Scientist: An aspartate on one of the target's helices stands out, drawing salt bridges from the binder's arginines. The target is a Burkholderiaceae diguanylate cyclase, possibly a single domain: MNRAHFFKLADKEVERSKRSGKPLSFVMIDADHFKRVNDTAGHQAGDKVLTQIVLEARRSLRSIDVIARLGGEEFCLMLPATAADGAMLIAERIRATIEALRIETEAGQLAGTVSLGCASLTNEIASVQELLAVADKALYTAKETGRNRVEG

The starting minibinder has 68 residues: QRLTRAEIERIADEAIAEHPELLEGLSGEKRRRVRRRLADRIAARQWMAGPKFVKALLKVTAKDVRAQ

Modelled complex:
């Protein structure tokens, strides 16, 4: 899913969750050291890494959950009916699964990790942009404290 | 493609000037901290740095600094 489509769906889901009182969470995901992967193993290998991140994330997601690529190596999950604790558990499952992957490429077998930041809807965090800003802060903390981590 | 540090700082300054209520009550030192952190976060997420997202970054950053 592309960035524009994600924002359109996210606006609707935030409004729906506010009306129903049901929880909603976002998870931002960033591939750790992705430039290094491209520089050392080539762009085809980098593309395979990104594809594997999406595939493994989807194994932890329900059909109502959304994954979108927002940037070159950045993804966002939108998790309807999911509170902060649930989002942390899903994010940790994805982190652990990706940490365990070995990805076959023309440059050989690659390993990599992701960092993740979670945000959940509250009375004070009530727009798509605010959810993304909070998730981004958490992701920044994950990267600054060692990478390969979930922060919420 | 990449913005210069000067361009990022201008975006941060414009957002602060447009939304001064978000920094209400902060000391001069805390205001400088908000500006610095906002610029750093814009730099990290340049591809998302439209006005709505930058305002959201400012709001979250100011809230965090106020709590310190």

What surrounds that aspartate?

Colleague: That is Asp136, which forms an acidic patch with the target's Asp30 and Glu74. The binder reaches the patch from helix 2 and the following loop, while its helix 3 lies along the target's Gln129 to Lys137. All structures and outcomes here are computed, with none measured by experiment.

Scientist: Can a binder mutant with Met48Ala and Asp64Glu out-bind the starting design?

Colleague: No, it is predicted to fall short. Loop residue Met48 touches the target's Leu132, and alanine loses that contact. Glu64, on helix 3, still rests against the target's Lys137 but lacks aspartate's salt bridge. Either loss could matter.

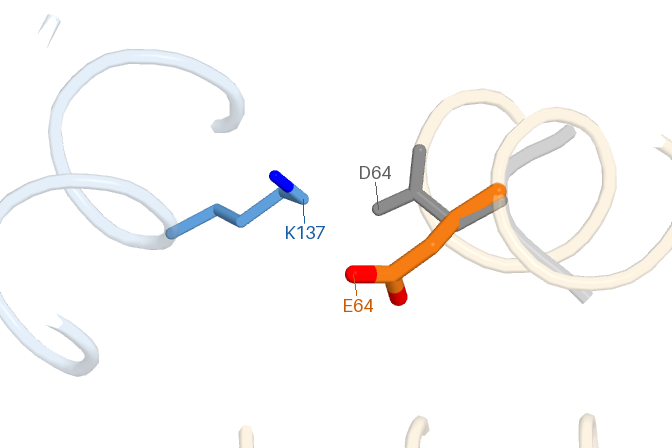
Asp64Glu beside Lys137, with the old side chain gray, the new one orange and the target's residues blue. Here and below, any dashes link polar atoms that lie close in one sampled model; the discussion ignores those that don't recur across predictions.

Scientist: Do Phe53Val and Leu57Ile, in helix 3, make the binder less effective?

Colleague: No, it is modelled as about equally effective. Position 53 trades the target's Leu132 and Ala133 for Gln129, while Ile57 keeps leucine's contact with Ala133. Binder Trp47 picks up the target's Phe7 and Met28, perhaps compensating. The starting design remains the running best.

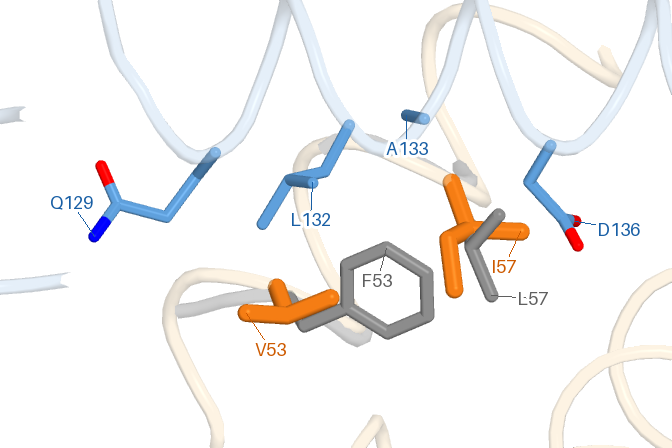
Phe53Val and Leu57Ile near target Gln129, Leu132 and Ala133.

Scientist: After Arg45Leu and Lys52Leu, does it bind more or less avidly?

Colleague: Far less avidly, the predictions suggest, with no reliable pose. Loop residue Arg45 forms salt bridges with the target's Asp30, Glu74 and Asp136, which leucine cannot do. Lys52, on helix 3, only leans on the target's Gln129, so I suspect the lost arginine.

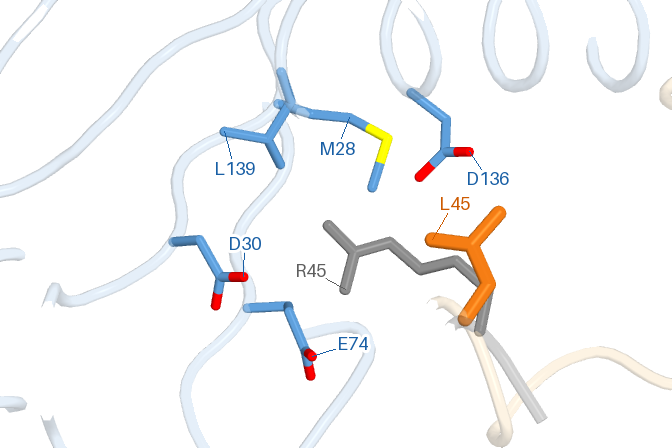
Arg45Leu laid onto the earlier pose, near target Asp30, Glu74 and Asp136.

Scientist: Do Arg45Ile and Trp47Thr reduce affinity?

Colleague: Yes, predicted affinity drops sharply, and the binder's placement becomes uncertain. Besides the lost charge, threonine cannot match Trp47, a loop residue that covers the target's Arg3 and Leu70 and hydrogen-bonds to Glu74.

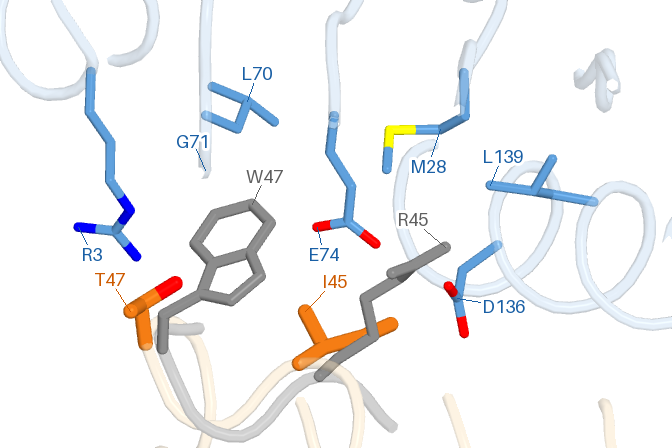
Arg45Ile and Trp47Thr near target Arg3, Leu70, Glu74 and Asp136.

Scientist: Would you keep or drop Arg41Glu with Arg45Met?

Colleague: Drop it; modelled binding suffers badly and no convincing pose emerges. Arg41, on helix 2, pairs with the target's Asp136 and hydrogen-bonds to the Ala133 backbone. Glutamate there probably repels Asp136, while methionine leaves the acidic patch without a countercharge.

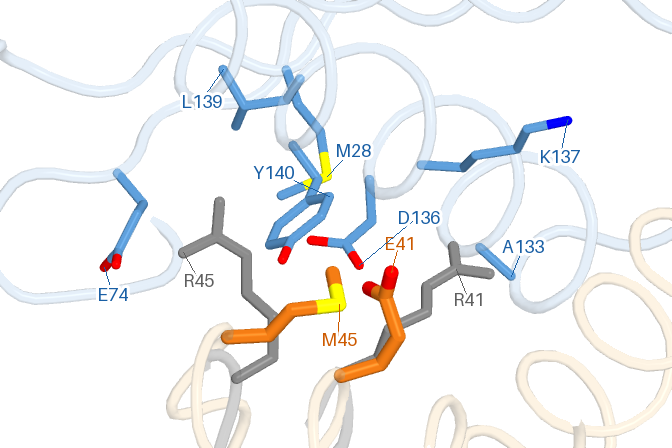
Arg41Glu and Arg45Met laid onto the earlier pose, near target Glu74, Ala133 and Asp136.

Scientist: Is Arg45Leu with Phe53Val an upgrade or a downgrade?

Colleague: A large predicted downgrade, again without a trustworthy pose. Val53 is tolerated alongside Ile57, which points to the loss of Arg45's salt bridges as the likelier cause.

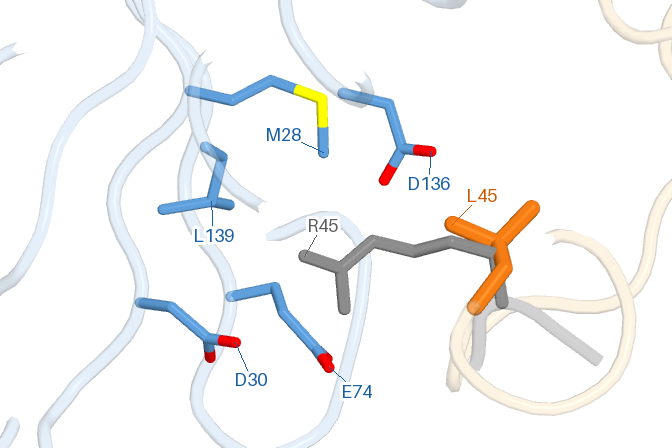
Arg45Leu laid onto the earlier pose, near target Met28, Asp30, Glu74 and Asp136.

Scientist: Can the Arg37Lys and Phe53Met mutant out-bind the running best?

Colleague: Yes, by a wide predicted margin, and it becomes the running best. Met53 keeps the target's Leu132 and Ala133 and adds Gln129; a flexible chain may fit this helix surface better than a rigid ring. Binder Trp47 gains the target's Phe7 and Leu132, while Met48 shifts from Leu132 to Asp136. Position 37, on helix 2, has no lasting target contact either way, though it may contribute indirectly.

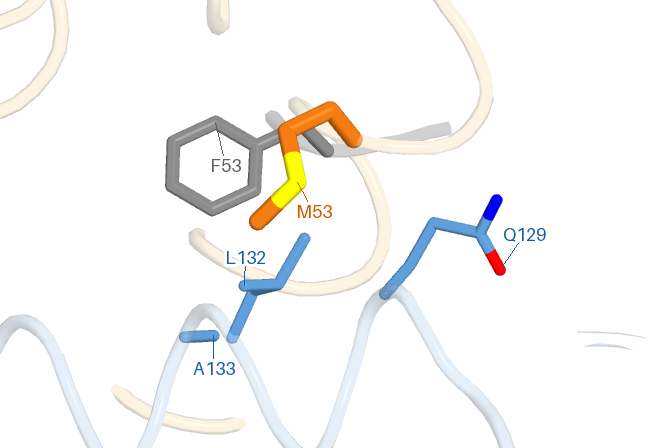
Phe53Met against target Gln129, Leu132 and Ala133.

Scientist: On that new background, do Ala56His and Leu57Val make the binder less effective?

Colleague: Yes, far less effective in the predictions, with no dependable pose. On helix 3, Ala56 sits against the target's Gln129 and Glu130, and Leu57 against Ala133. Histidine may crowd the helices, while valine has less reach and suits a helix less well.

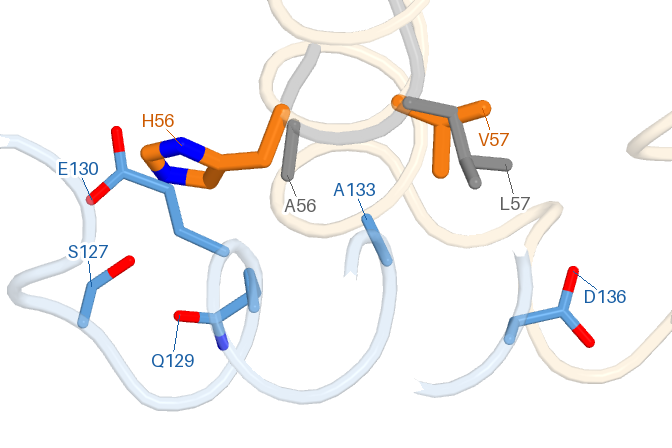
Ala56His and Leu57Val near target Gln129, Glu130 and Ala133.

Scientist: With Arg45Phe and Lys52Gln, is binding more or less avid?

Colleague: Much less avid, it seems from the model, which cannot place the binder with confidence. Glutamine could plausibly still meet the target's Gln129, but an aromatic ring cannot replace Arg45's salt bridges to the acidic patch.

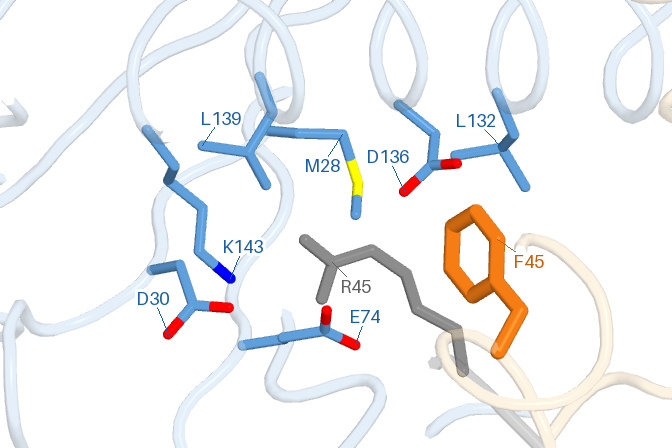
Arg45Phe among target Met28, Asp30, Glu74 and Asp136.

Scientist: Do Arg45Lys and Met48Ile reduce affinity?

Colleague: Yes, they reduce predicted affinity, though a pose survives. Lysine keeps the salt bridges to the target's Glu74 and Asp136 but loses Asp30 and the packing on Met28. Ile48 touches the target's Arg3 instead of Met28 and Asp136, and binder Trp47 loses Phe7. Positive charge at 45 seems to preserve docking, with arginine's broader tip perhaps spanning the patch better.

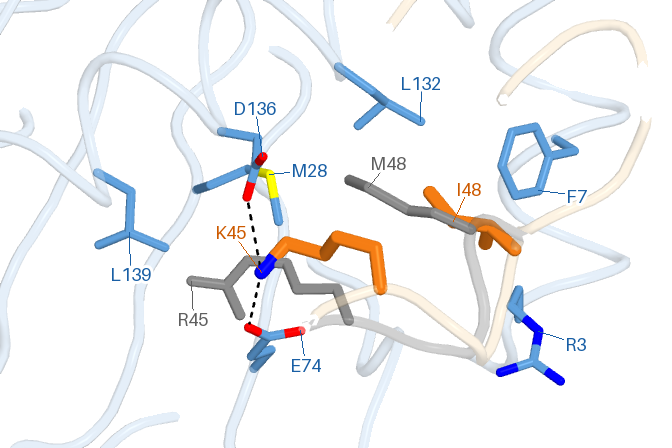
Arg45Lys and Met48Ile near target Arg3, Met28, Glu74 and Asp136.

Scientist: Keep or drop Ala56Ser with Val60Phe?

Colleague: Drop it; computed binding is far weaker, with no settled pose. Val60, on helix 3, lies against the target's Ala133, where phenylalanine may be too bulky. Serine is close to alanine in size but is more polar and favors helices less.

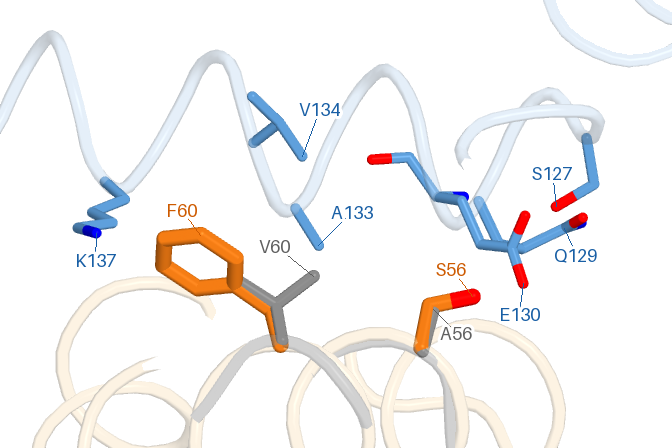
Ala56Ser and Val60Phe laid onto the earlier pose, near target Gln129, Glu130 and Ala133.

Scientist: Lys52Pro with Ala56Gly: upgrade or downgrade?

Colleague: A steep downgrade in the predictions, and the docking is unresolved. Proline and glycine can both destabilize helices, so they may loosen the part of helix 3 facing the target's Gln129 and Glu130. Glycine also removes the methyl group that packs there.

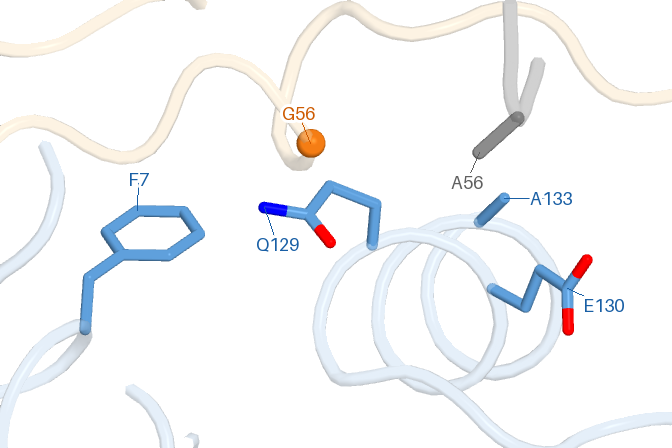
Ala56Gly laid onto the earlier pose, near target Gln129 and Glu130.

Scientist: Can Met48Arg with Met53Phe beat the running best?

Colleague: No, it is expected to fall far short. Arg48 finds no stable partner, whereas methionine touches the target's Met28 and Asp136. Binder Arg41 also loses its bonds to Asp136 and the Ala133 backbone. Phe53 touches the same residues as Met53, so the contacts point more toward the loop swap, though this reversion may cost something too.

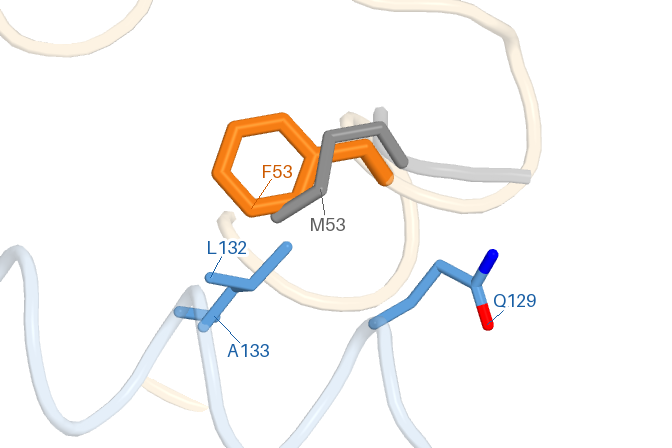
Met53Phe against target Gln129, Leu132 and Ala133.

Scientist: Do Ala56Leu and Asp64Glu make it less effective?

Colleague: Yes, much less effective as modelled, with no credible pose. Glu64 risks the salt bridge to the target's Lys137, but the earlier mutant carrying it still docks. That casts suspicion on leucine, which may not fit against Gln129 and Glu130.

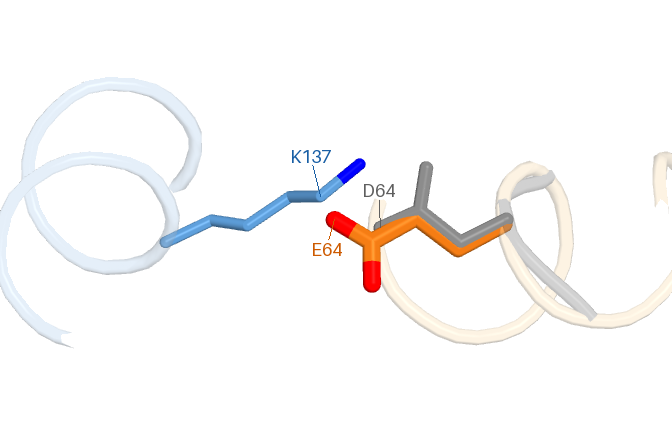
Asp64Glu laid onto the earlier pose, beside target Lys137.

Scientist: After Arg41Tyr and Trp47Ile, more avid or less?

Colleague: Far less avid, by prediction. Tyr41 hydrogen-bonds to the target's Asp136 but cannot form a salt bridge. Ile47 gives up all of tryptophan's contacts, with Arg3, Phe7, Leu70, Glu74 and Leu132, and binder Arg45 loses Asp30. A new hydrogen bond from binder Lys59 to the target's Glu124 backbone apparently cannot compensate.

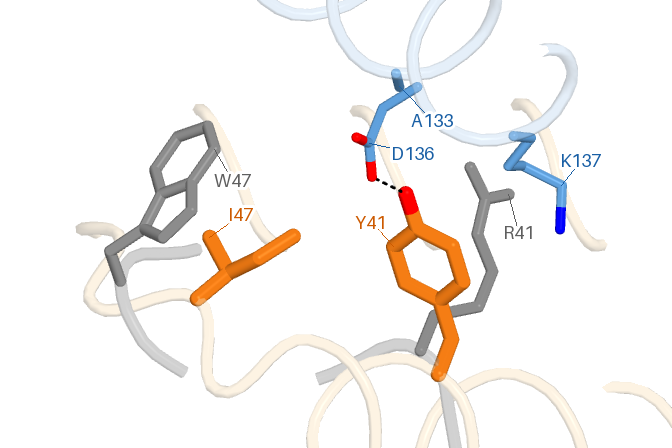
Arg41Tyr and Trp47Ile, with the old binder laid onto the new pose, near target Ala133, Asp136 and Lys137.

Scientist: Do Lys52Glu and Thr61Ile reduce affinity?

Colleague: No, they raise predicted affinity, and this mutant becomes the running best. Glu52 keeps the packing on the target's Gln129 and adds a hydrogen bond, as a carboxylate can accept one from an amide. Binder Arg41 gains the target's Tyr140 while releasing the Ala133 backbone. Position 61, on helix 3, has no persistent target contact before or after, but its share cannot be separated.

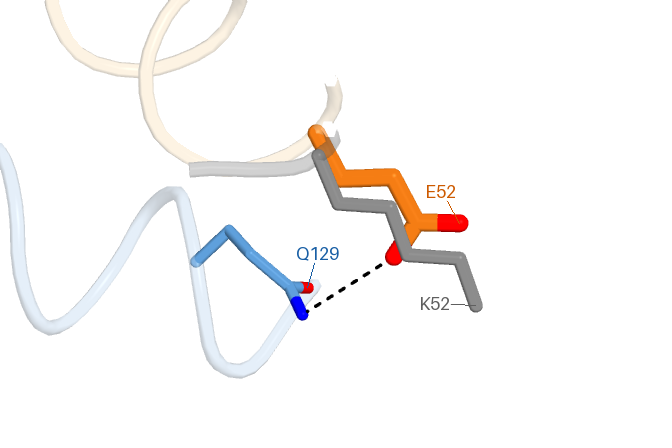
Lys52Glu beside target Gln129.

Scientist: From there, would you keep Arg41Glu with Glu52Ser?

Colleague: Drop it; predicted binding falls heavily and the pose is in doubt. Glu41 would put negative charge beside the target's Asp136, and serine is probably too short to keep the hydrogen bond to Gln129.

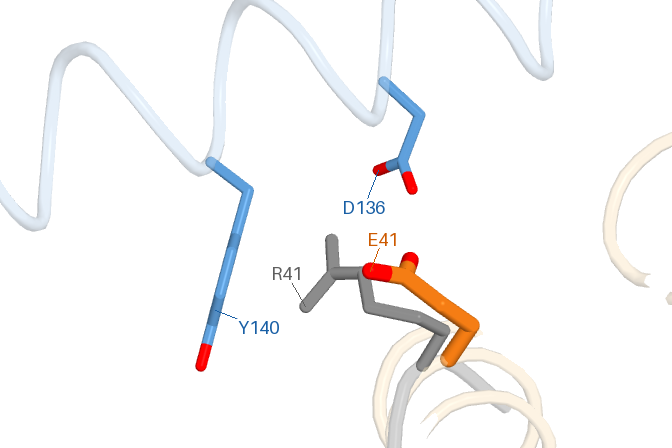
Arg41Glu laid onto the earlier pose, near target Asp136 and Tyr140.

Scientist: Are Arg41Met and Trp47Asp an upgrade or a downgrade?

Colleague: A major modelled downgrade, with no reliable placement. Methionine cannot pair with the target's Asp136. Aspartate replaces a large ring with a small charge, probably a poor match for the target's Phe7, Leu70 and Leu132 and for acidic Glu74.

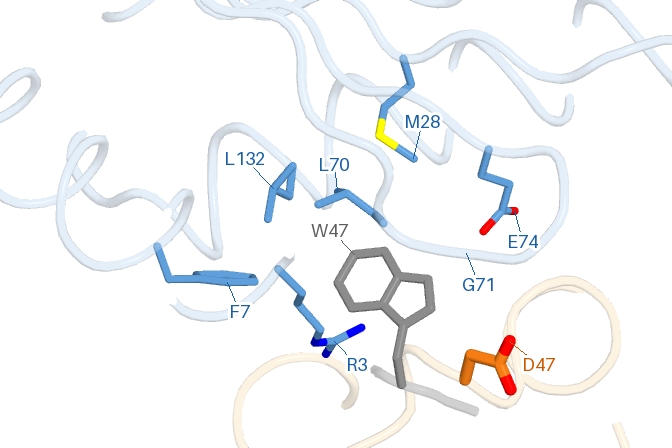
Trp47Asp near target Phe7, Leu70, Glu74 and Leu132.

Scientist: Can Arg41Gln with Asp64Pro out-bind the running best?

Colleague: No, the prediction puts it far behind. Gln41 still touches the target's Tyr140, but its salt bridge to Asp136 becomes a neutral hydrogen bond. Pro64 loses the target's Lys137 altogether and may distort helix 3.

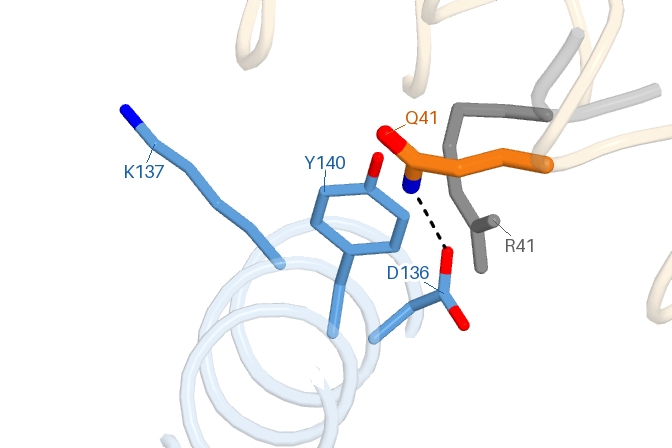
Arg41Gln near target Asp136, Lys137 and Tyr140.

Scientist: Which design comes out best overall?

Colleague: The one carrying Arg37Lys, Lys52Glu, Phe53Met and Thr61Ile. It has a confidently modelled interface and is predicted to bind far better than the start: QRLTRAEIERIADEAIAEHPELLEGLSGEKRRRVRRKLADRIAARQWMAGPEMVKALLKVIAKDVRAQ

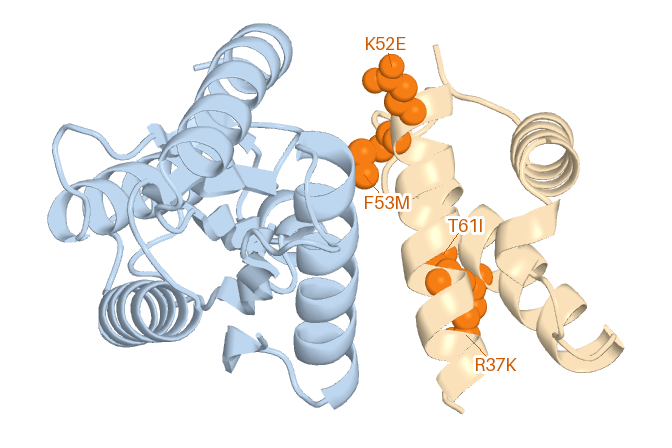
The final complex, with the target pale blue, the binder pale orange and the side chains that differ from the start as orange spheres.

Scientist: So what does this target want from a binder?

Colleague: The predictions favor arginine at binder position 45, facing the target's Asp30, Glu74 and Asp136, and another at 41, facing Asp136. They favor tryptophan at 47, combining broad packing with a hydrogen bond to Glu74, and methionine at 48.

Along helix 3, they favor glutamate at 52 for the target's Gln129, methionine at 53 over Gln129, Leu132 and Ala133, alanine at 56, and moderate-sized hydrophobic residues at 57 and 60. Aspartate at 64 pairs with the target's Lys137, and Lys59, never varied, pairs with Glu130.

Because the swaps come in pairs, each individual preference is an inference. Still, the predictions argue against neutral or acidic residues at 41 and 45, a smaller side chain at 47, added bulk at 56 or 60, and proline or glycine in helix 3.